# Redesigning a minibinder for the DjlA N-terminal domain

The target was the co-chaperone DjlA N-terminal domain-containing protein from Phascolarctobacterium succinatutens.

Target sequence: MVNISEIYPNEAERVMFLRGLIRLAKADGVLEPEEVVFFDAAVQGLGVSVTVGAELRQILLDDIFTSPYLEMQFAKPAQGLFFVREAMLLCYADGEYSEEEQLEILSIATELNIPLKKIEEIESWVKAGVVWREAGDQLLEL

Starting minibinder: MTKKARVFDVAMKHYKKYGRKPSSEAKAELYQLVLDVLKDPENDTVESNMDAFQFLRWFLFRYL

In silico complex, binder last:
Amino acid sequence: MVNISEIYPNEAERVMFLRGLIRLAKADGVLEPEEVVFFDAAVQGLGVSVTVGAELRQILLDDIFTSPYLEMQFAKPAQGLFFVREAMLLCYADGEYSEEEQLEILSIATELNIPLKKIEEIESWVKAGVVWREAGDQLLEL
Amino acid sequence: MTKKARVFDVAMKHYKKYGRKPSSEAKAELYQLVLDVLKDPENDTVESNMDAFQFLRWFLFRYL
């Protein structure tokens, strides 16, 4: 399993990851309370400074019409690919992967200059993992 | 006990209580318990926190 500290060695990349989480959480115009708590855990878990974390948290809570646009960029292609894979995993883990979330991930991936073919490969891998998990459960006849 | 191990314990107890596809409220409960672990000043290093958060991410995909 890729270690987050190795892929995002600097706070700048970890902050960029948090910006992406904000975009996903607000993609359908509805911010659920659990998404706020998950964001707080992510700020703490990624070792982002209290001041920067608080600024990002304010953006998360801002009215969608007054929120700044959170442009995404990473210095290394692997860092952008890692974000897209993790974003898809988080959305699928909830059991709901809304059209709004799909469009937002595609928008972010485009900003990161990720080729559509690579986006499709990552999504296929994520979907295969869900299928594998569900098939394993069905073997138990629960 | 490492923060990762504490998150593992919290996550397994949550899974035993709620199973797969927990409600929004149950998920918030899990995330708050994990946040409490991450905020504990004991073993409060970037590496320890990231390791524990990475486990939470894996748990969500693998079990929920």

All structures and binding effects described here were predicted by computer, and none was measured.

Round 1. The starting design received K39P and Q54M. K39, in the binder's second helix, had rested against target Q44. Q54, in the third helix, had touched target M1, N3 and I4 and hydrogen-bonded to the backbone of V2 and I4. The pair was computed to be strongly unfavorable, and the starting design remained the current lead. The variant could not be placed reliably on the target. Proline tends to disrupt helices and methionine cannot replace glutamine's hydrogen bonds, so either could have been responsible.

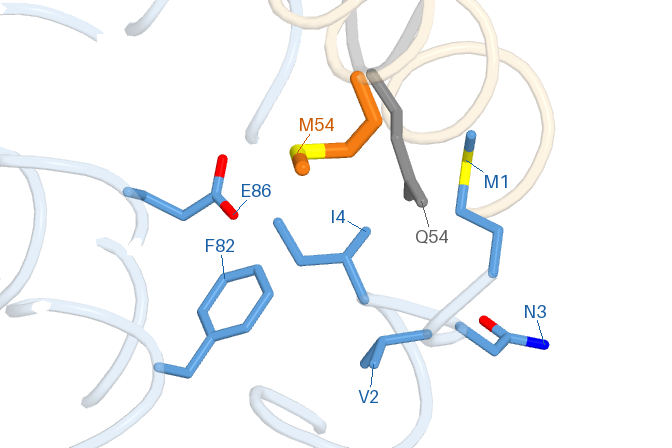
Q54M near target M1, V2, N3 and I4, with the old side chain in gray, the new one in orange and target residues in blue. The close-ups each come from a single predicted structure, whose polar contacts are dashed; a bond that most other predictions lack is treated as absent in the text.

Round 2. K13D changed a first-helix residue with no consistent target contact. It came with M50N, in the third helix, where methionine had lain against target I4, S5, R14 and L46 and made a backbone hydrogen bond with G45. The result was computed to be favorable, and both substitutions entered the current lead. N50 kept the I4 contact and the backbone bond, and added hydrogen bonds to the S5 and G45 backbones, while D13 stayed clear of the target. Those bonds may have helped, but so might the charge reversal at position 13.

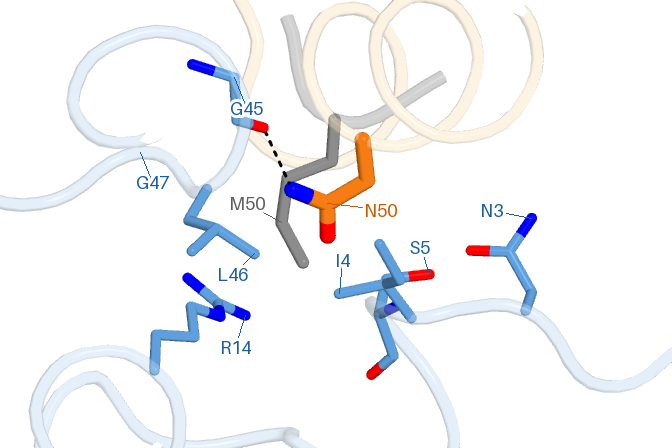
M50N beside target I4, S5, R14, G45 and L46.

Round 3. N50D and L56E put two acids into the third helix. N50 had been hydrogen-bonding to the backbone of target S5 and G45, and L56 had leaned on target F38. Together they were computed to be highly unfavorable and were discarded. No dependable complex emerged. Aspartate cannot donate hydrogen bonds as asparagine does, and glutamate is a poor partner for a phenyl ring, so both changes were plausible causes.

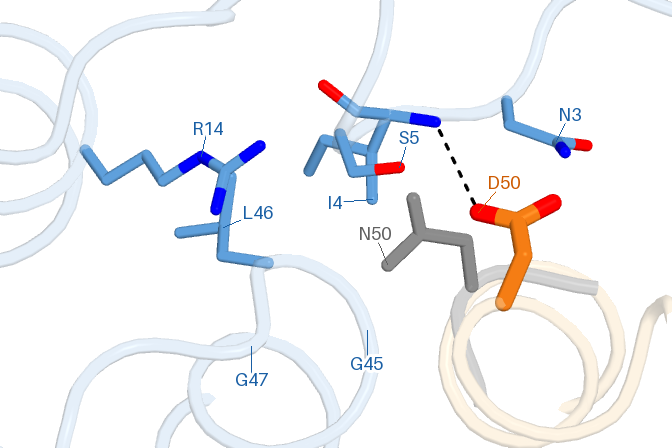
N50D with target I4, S5, R14 and G45 nearby.

Round 4. N50A, on its own, trimmed away the side chain that had touched target I4 and bonded to the S5 and G45 backbones. This was computed to be favorable, and A50 joined the current lead. Alanine kept only the backbone-to-backbone bond with G45. Elsewhere, binder V46 reached target R14, and binder W58 reached target M1 and L89. Asparagine's extra bonds were apparently dispensable, and alanine's greater preference for helices may have helped.

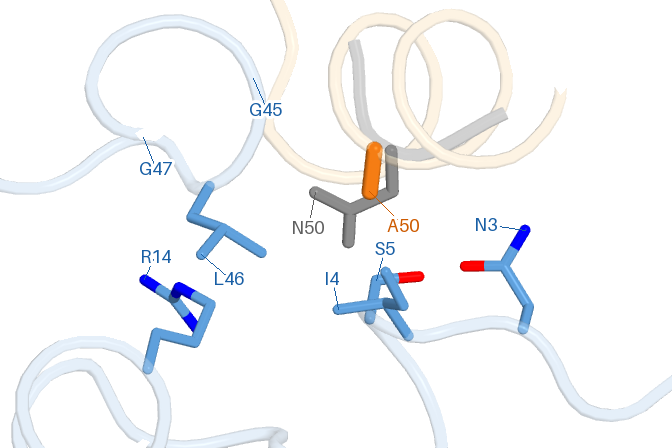
N50A among target I4, S5, G45 and L46.

Round 5. D44H altered a binder loop residue that had only grazed target Q44, and V46E replaced a third-helix valine lying against target R14. The combination was computed to be strongly unfavorable, so the current lead stood. E46 formed a salt bridge with R14, but H44 made no lasting contact. Binder W58 also lost target L89 and W125, and binder F61 lost target Y92. The new ion pair seemingly could not offset looser packing farther along the helix.

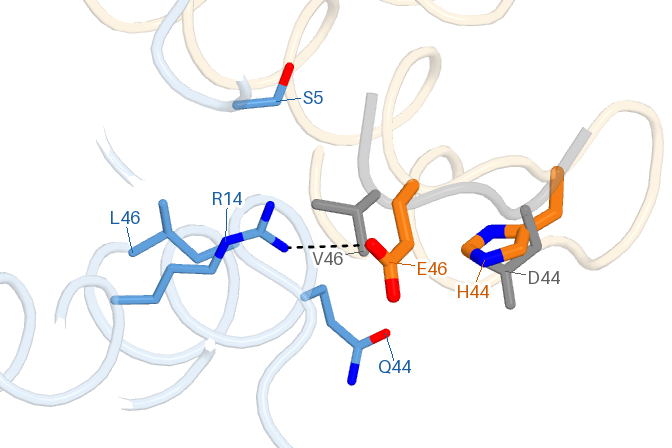
V46E and D44H near target R14 and Q44.

Round 6. F53L and R62E both fell in the third helix. F53 had sat against target F38, A41, A42 and G45, and R62 against target W132. Computed to be very unfavorable, the pair was dropped. The model gave no trustworthy placement for this binder. Target alanines and a glycine leave room for a broad ring that leucine may not fill, although the charge reversal at position 62 could also have mattered.

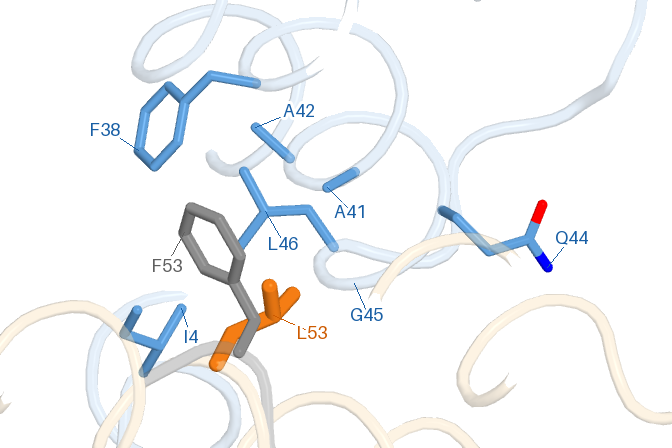
F53L, with the variant laid onto the earlier design's pose, beside target F38, A41, A42 and G45.

Round 7. L38I swapped a second-helix leucine for its isomer. L38 had touched target A41 and Q44, with a backbone hydrogen bond to Q44. The swap was computed to be unfavorable, and leucine stayed. I38 touched Q44 and G45 but lost A41 and the bond, while binder F53 lost target G45 and binder V46 lost target R14. Isoleucine branches closer to the backbone, which probably spoiled the fit against this target helix.

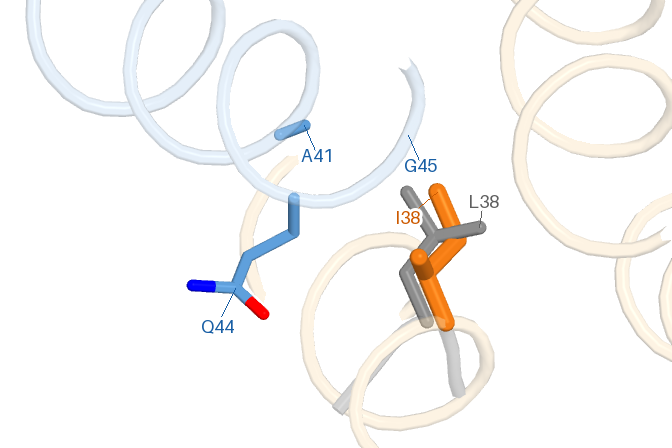
L38I facing target A41, Q44 and G45.

Round 8. A50M restored the original methionine where alanine had offered only a backbone bond to target G45. With it came R57L, replacing a third-helix arginine that had touched target L89 and L90 and formed a salt bridge with E86. This pairing was computed to be favorable and became the current lead. M50 again reached target I4, S5, R14 and L46, while L57 settled against target F38 and L90. Binder N49 regained a hydrogen bond to the target Q44 backbone, and binder R62 paired with target D137. Added hydrophobic contact likely outweighed the lost salt bridge, though neither substitution was tested alone.

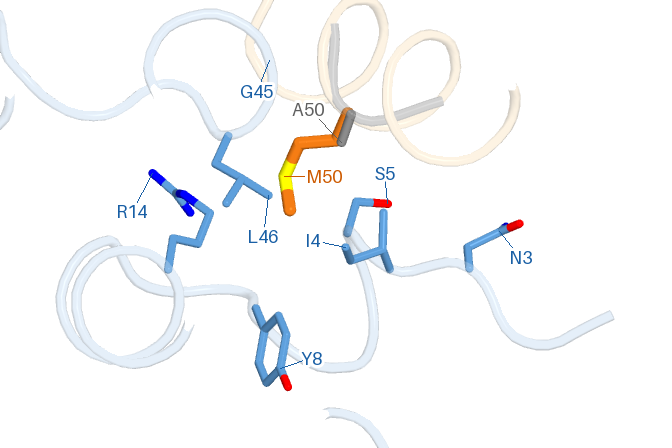
A50M amid target I4, S5, R14, G45 and L46.

Round 9. R20E reversed the charge of a binder loop residue that had paired with target D137 while sitting near the like-charged R133. L64Q changed the binder's last residue, which had brushed target A93 and R133. The computed effect was neutral, and neither was kept. E20 now faced the like charge of D137, Q64 skimmed A93, and binder R62 lost its own bridge to D137. These ion pairs at the rim apparently contributed little.

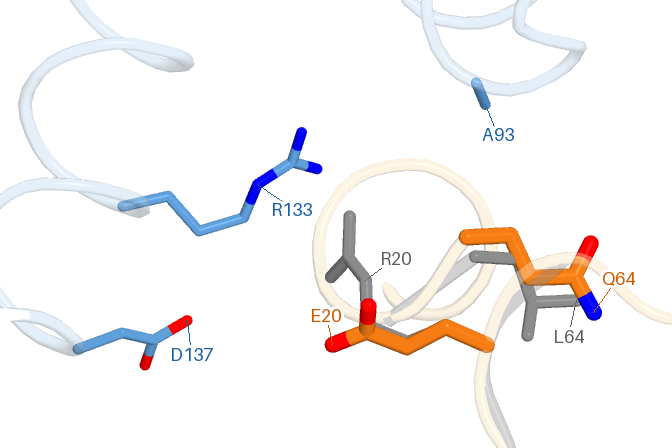
R20E and L64Q near target A93, R133 and D137.

Round 10. R20Y replaced the loop arginine paired with target D137, and F53I replaced the ring that covered target F38, A41, A42, G45 and L46. The variant was computed to be strongly unfavorable and was set aside. Y20 only grazed target R133, and I53 kept A41, A42 and G45 but lost F38 and L46. Since losing R20 had been tolerated in round 9, the smaller side chain at position 53 was the likelier cause.

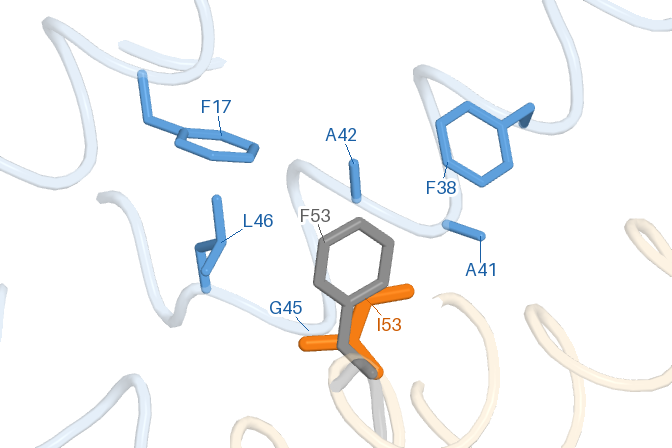
F53I surrounded by target F38, A41, A42, G45 and L46.

Round 11. L60I changed a leucine late in the third helix that had rested on target F38. It was computed to make no real difference, and the current lead was retained. I60 held on to F38 and also reached target L90. This site seemed less particular about branching than binder position 38, and the extra contact brought no evident benefit.

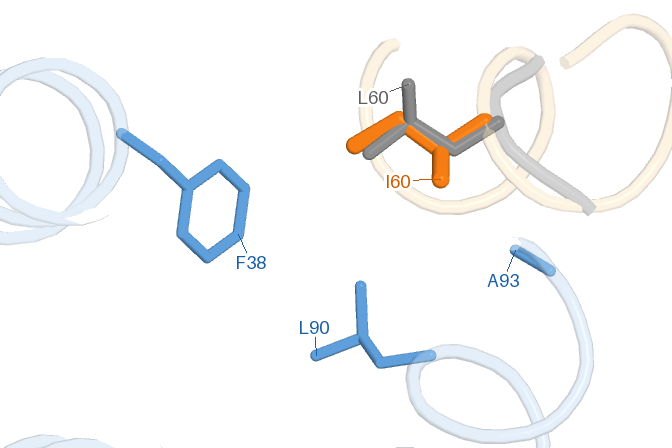
L60I next to target F38, L90 and A93.

Round 12. D51N neutralized a third-helix aspartate that had brushed target S5, while L60M replaced the leucine on target F38. The two were computed to be neutral and were not carried forward. N51 made only glancing contact with target N3 and S5, and M60 touched F38 and L90, as isoleucine had. Several similarly sized hydrophobic side chains appeared to serve at position 60.

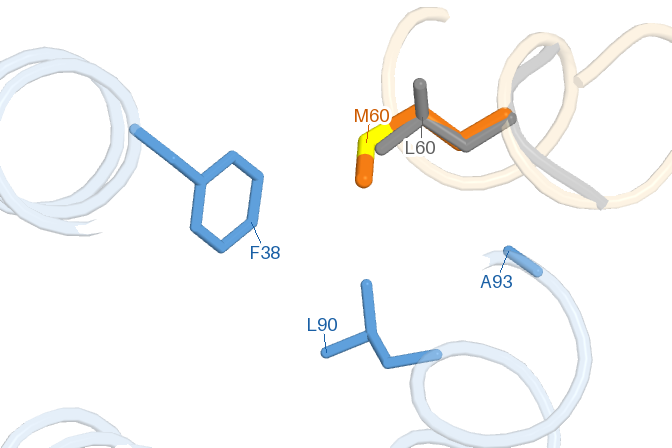
L60M alongside target F38, L90 and A93.

Round 13. D51I and L64F put hydrophobic side chains at two lightly engaged positions, where D51 had skimmed target S5 and L64 had skimmed target A93 and R133. The computed outcome was essentially unchanged, as was the current lead. I51 made no regular contact, while F64 came to rest on A93. Both positions probably lay too near the edge of the interface to matter much.

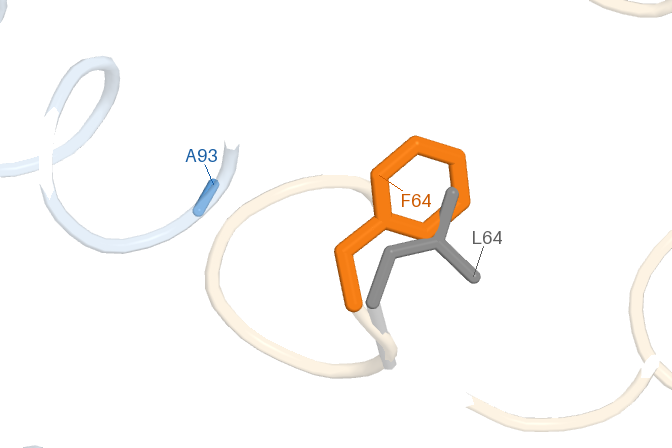
L64F beside target A93.

Round 14. K27R exchanged a second-helix lysine that had touched target E34 and formed a salt bridge with target D94. L64I changed the terminal leucine near target A93 and R133. The pair was computed to be neither favorable nor unfavorable, and it was left out. R27 preserved the D94 bridge but lost E34, and I64 remained loosely engaged. Either positive side chain seemed adequate for this acidic patch.

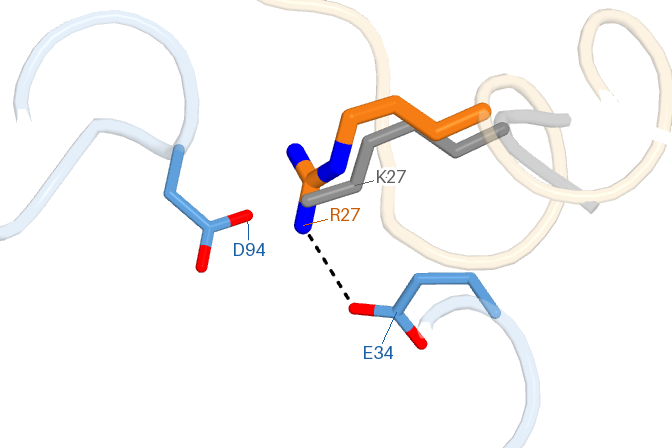
K27R near target E34 and D94.

Round 15. Y31F removed the hydroxyl from a second-helix tyrosine lying across target E34, V37 and F38. The substitution was computed to be neutral, so tyrosine stayed in the current lead. F31 kept all of those neighbors, suggesting that the ring did the packing and the hydroxyl added little.

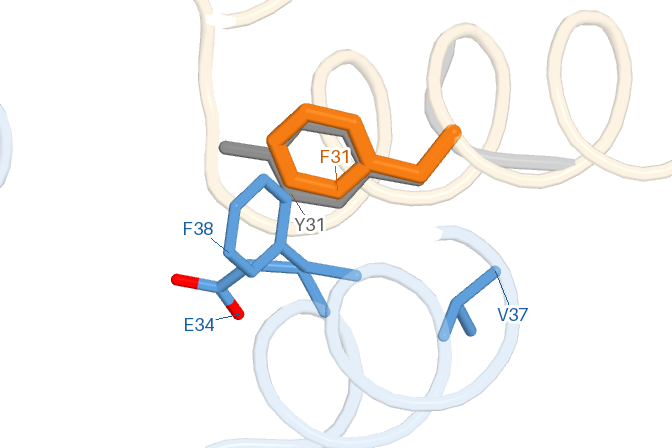
Y31F against target E34, V37 and F38.

Round 16. Y31S and F53Q replaced two aromatic residues with polar ones. Y31 had covered target E34, V37 and F38, and F53 had covered target F38, A41, A42, G45 and L46. This variant was computed to be highly unfavorable and went no further. Its position on the target could not be predicted with confidence. Removing both rings around F38 probably stripped out much of the hydrophobic core of the interface, though their separate shares were unknown.

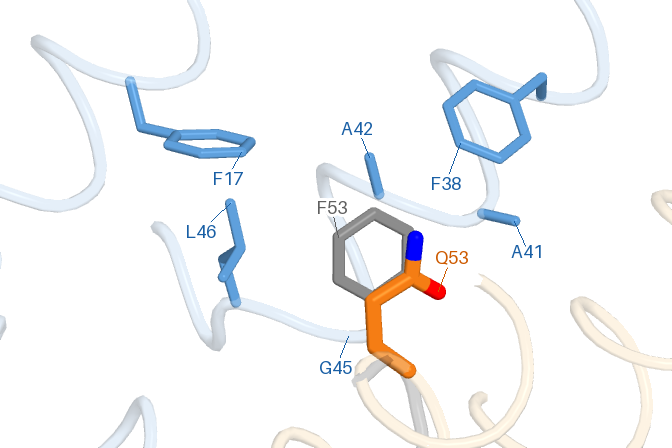
F53Q near target F38, A41, A42, G45 and L46.

Round 17. Y31F, at the tyrosine touching target E34, V37 and F38, was combined with Y63F, at a third-helix tyrosine with no persistent target contact. The computed effect was negligible, and the current lead carried on. F31 again kept its neighbors, F63 stayed off the target, and binder R62 lost its bridge to target D137. Neither hydroxyl appeared to be needed.

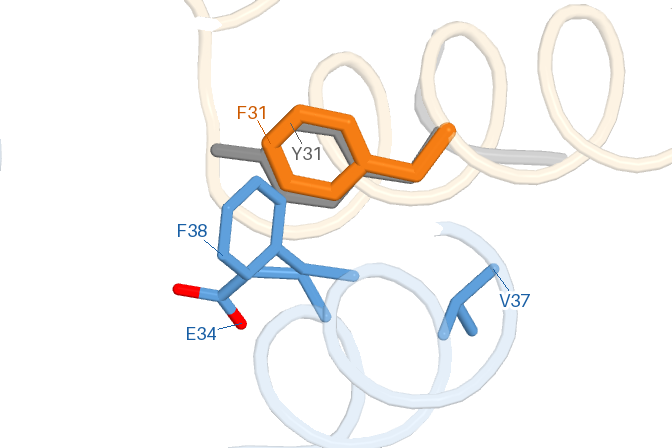
Y31F with target E34, V37 and F38.

Round 18. Q54R replaced the glutamine that had touched target N3 and I4 and hydrogen-bonded to the backbone of V2 and I4. It was computed to be unfavorable, and glutamine was kept. R54 touched target M1 and I4 and gained a salt bridge with E86, but it lost the backbone bonds and approached the positive target R85. The amide's fit to the target backbone was probably worth more than an ion pair beside a like charge.

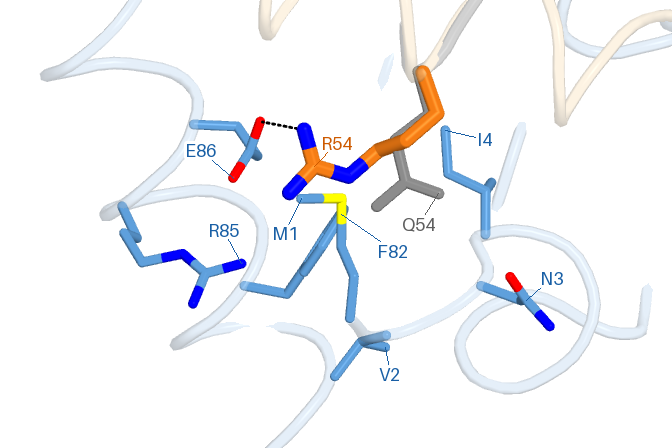
Q54R among target M1, V2, I4, R85 and E86.

The best design overall came from round 8. It differed from the start only by K13D and R57L, since position 50 had returned to methionine. It was computed to be far more favorable than the start, with a confidently predicted interface.

Final minibinder: MTKKARVFDVAMDHYKKYGRKPSSEAKAELYQLVLDVLKDPENDTVESNMDAFQFLLWFLFRYL

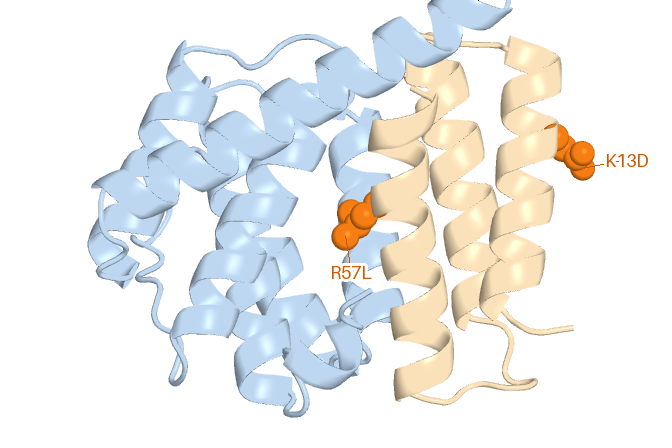
The whole final complex, with the target in pale blue, the binder in pale orange and side chains that differ from the start as orange spheres.

For this target, the predictions favored hydrophobic coverage of the helix running from target E34 to G45. On the binder, that meant phenylalanine at 53, tyrosine or phenylalanine at 31, and leucine rather than isoleucine at 38. Leucines at 56 and 57 and leucine, isoleucine or methionine at 60 surrounded target F38. Binder L35 and F61 extended the packing but were never varied.

Near the target's N-terminus, the predictions favored glutamine at binder position 54 for its backbone hydrogen bonds. Position 50 accepted methionine, asparagine or alanine, each keeping a backbone bond to target G45. Lysine or arginine at 27 suited target D94, while binder positions 20, 51, 63 and 64 appeared tolerant. D13 accompanied the gains without touching the target, and contacts did not explain its role.

The predictions argued against arginine at 54 and, from paired substitutions only, against replacing the ring at 53, putting proline at 39 or placing acids at 46, 50 or 56. A new salt bridge was no guarantee of better predicted binding, particularly when packing or backbone hydrogen bonds were lost along the way.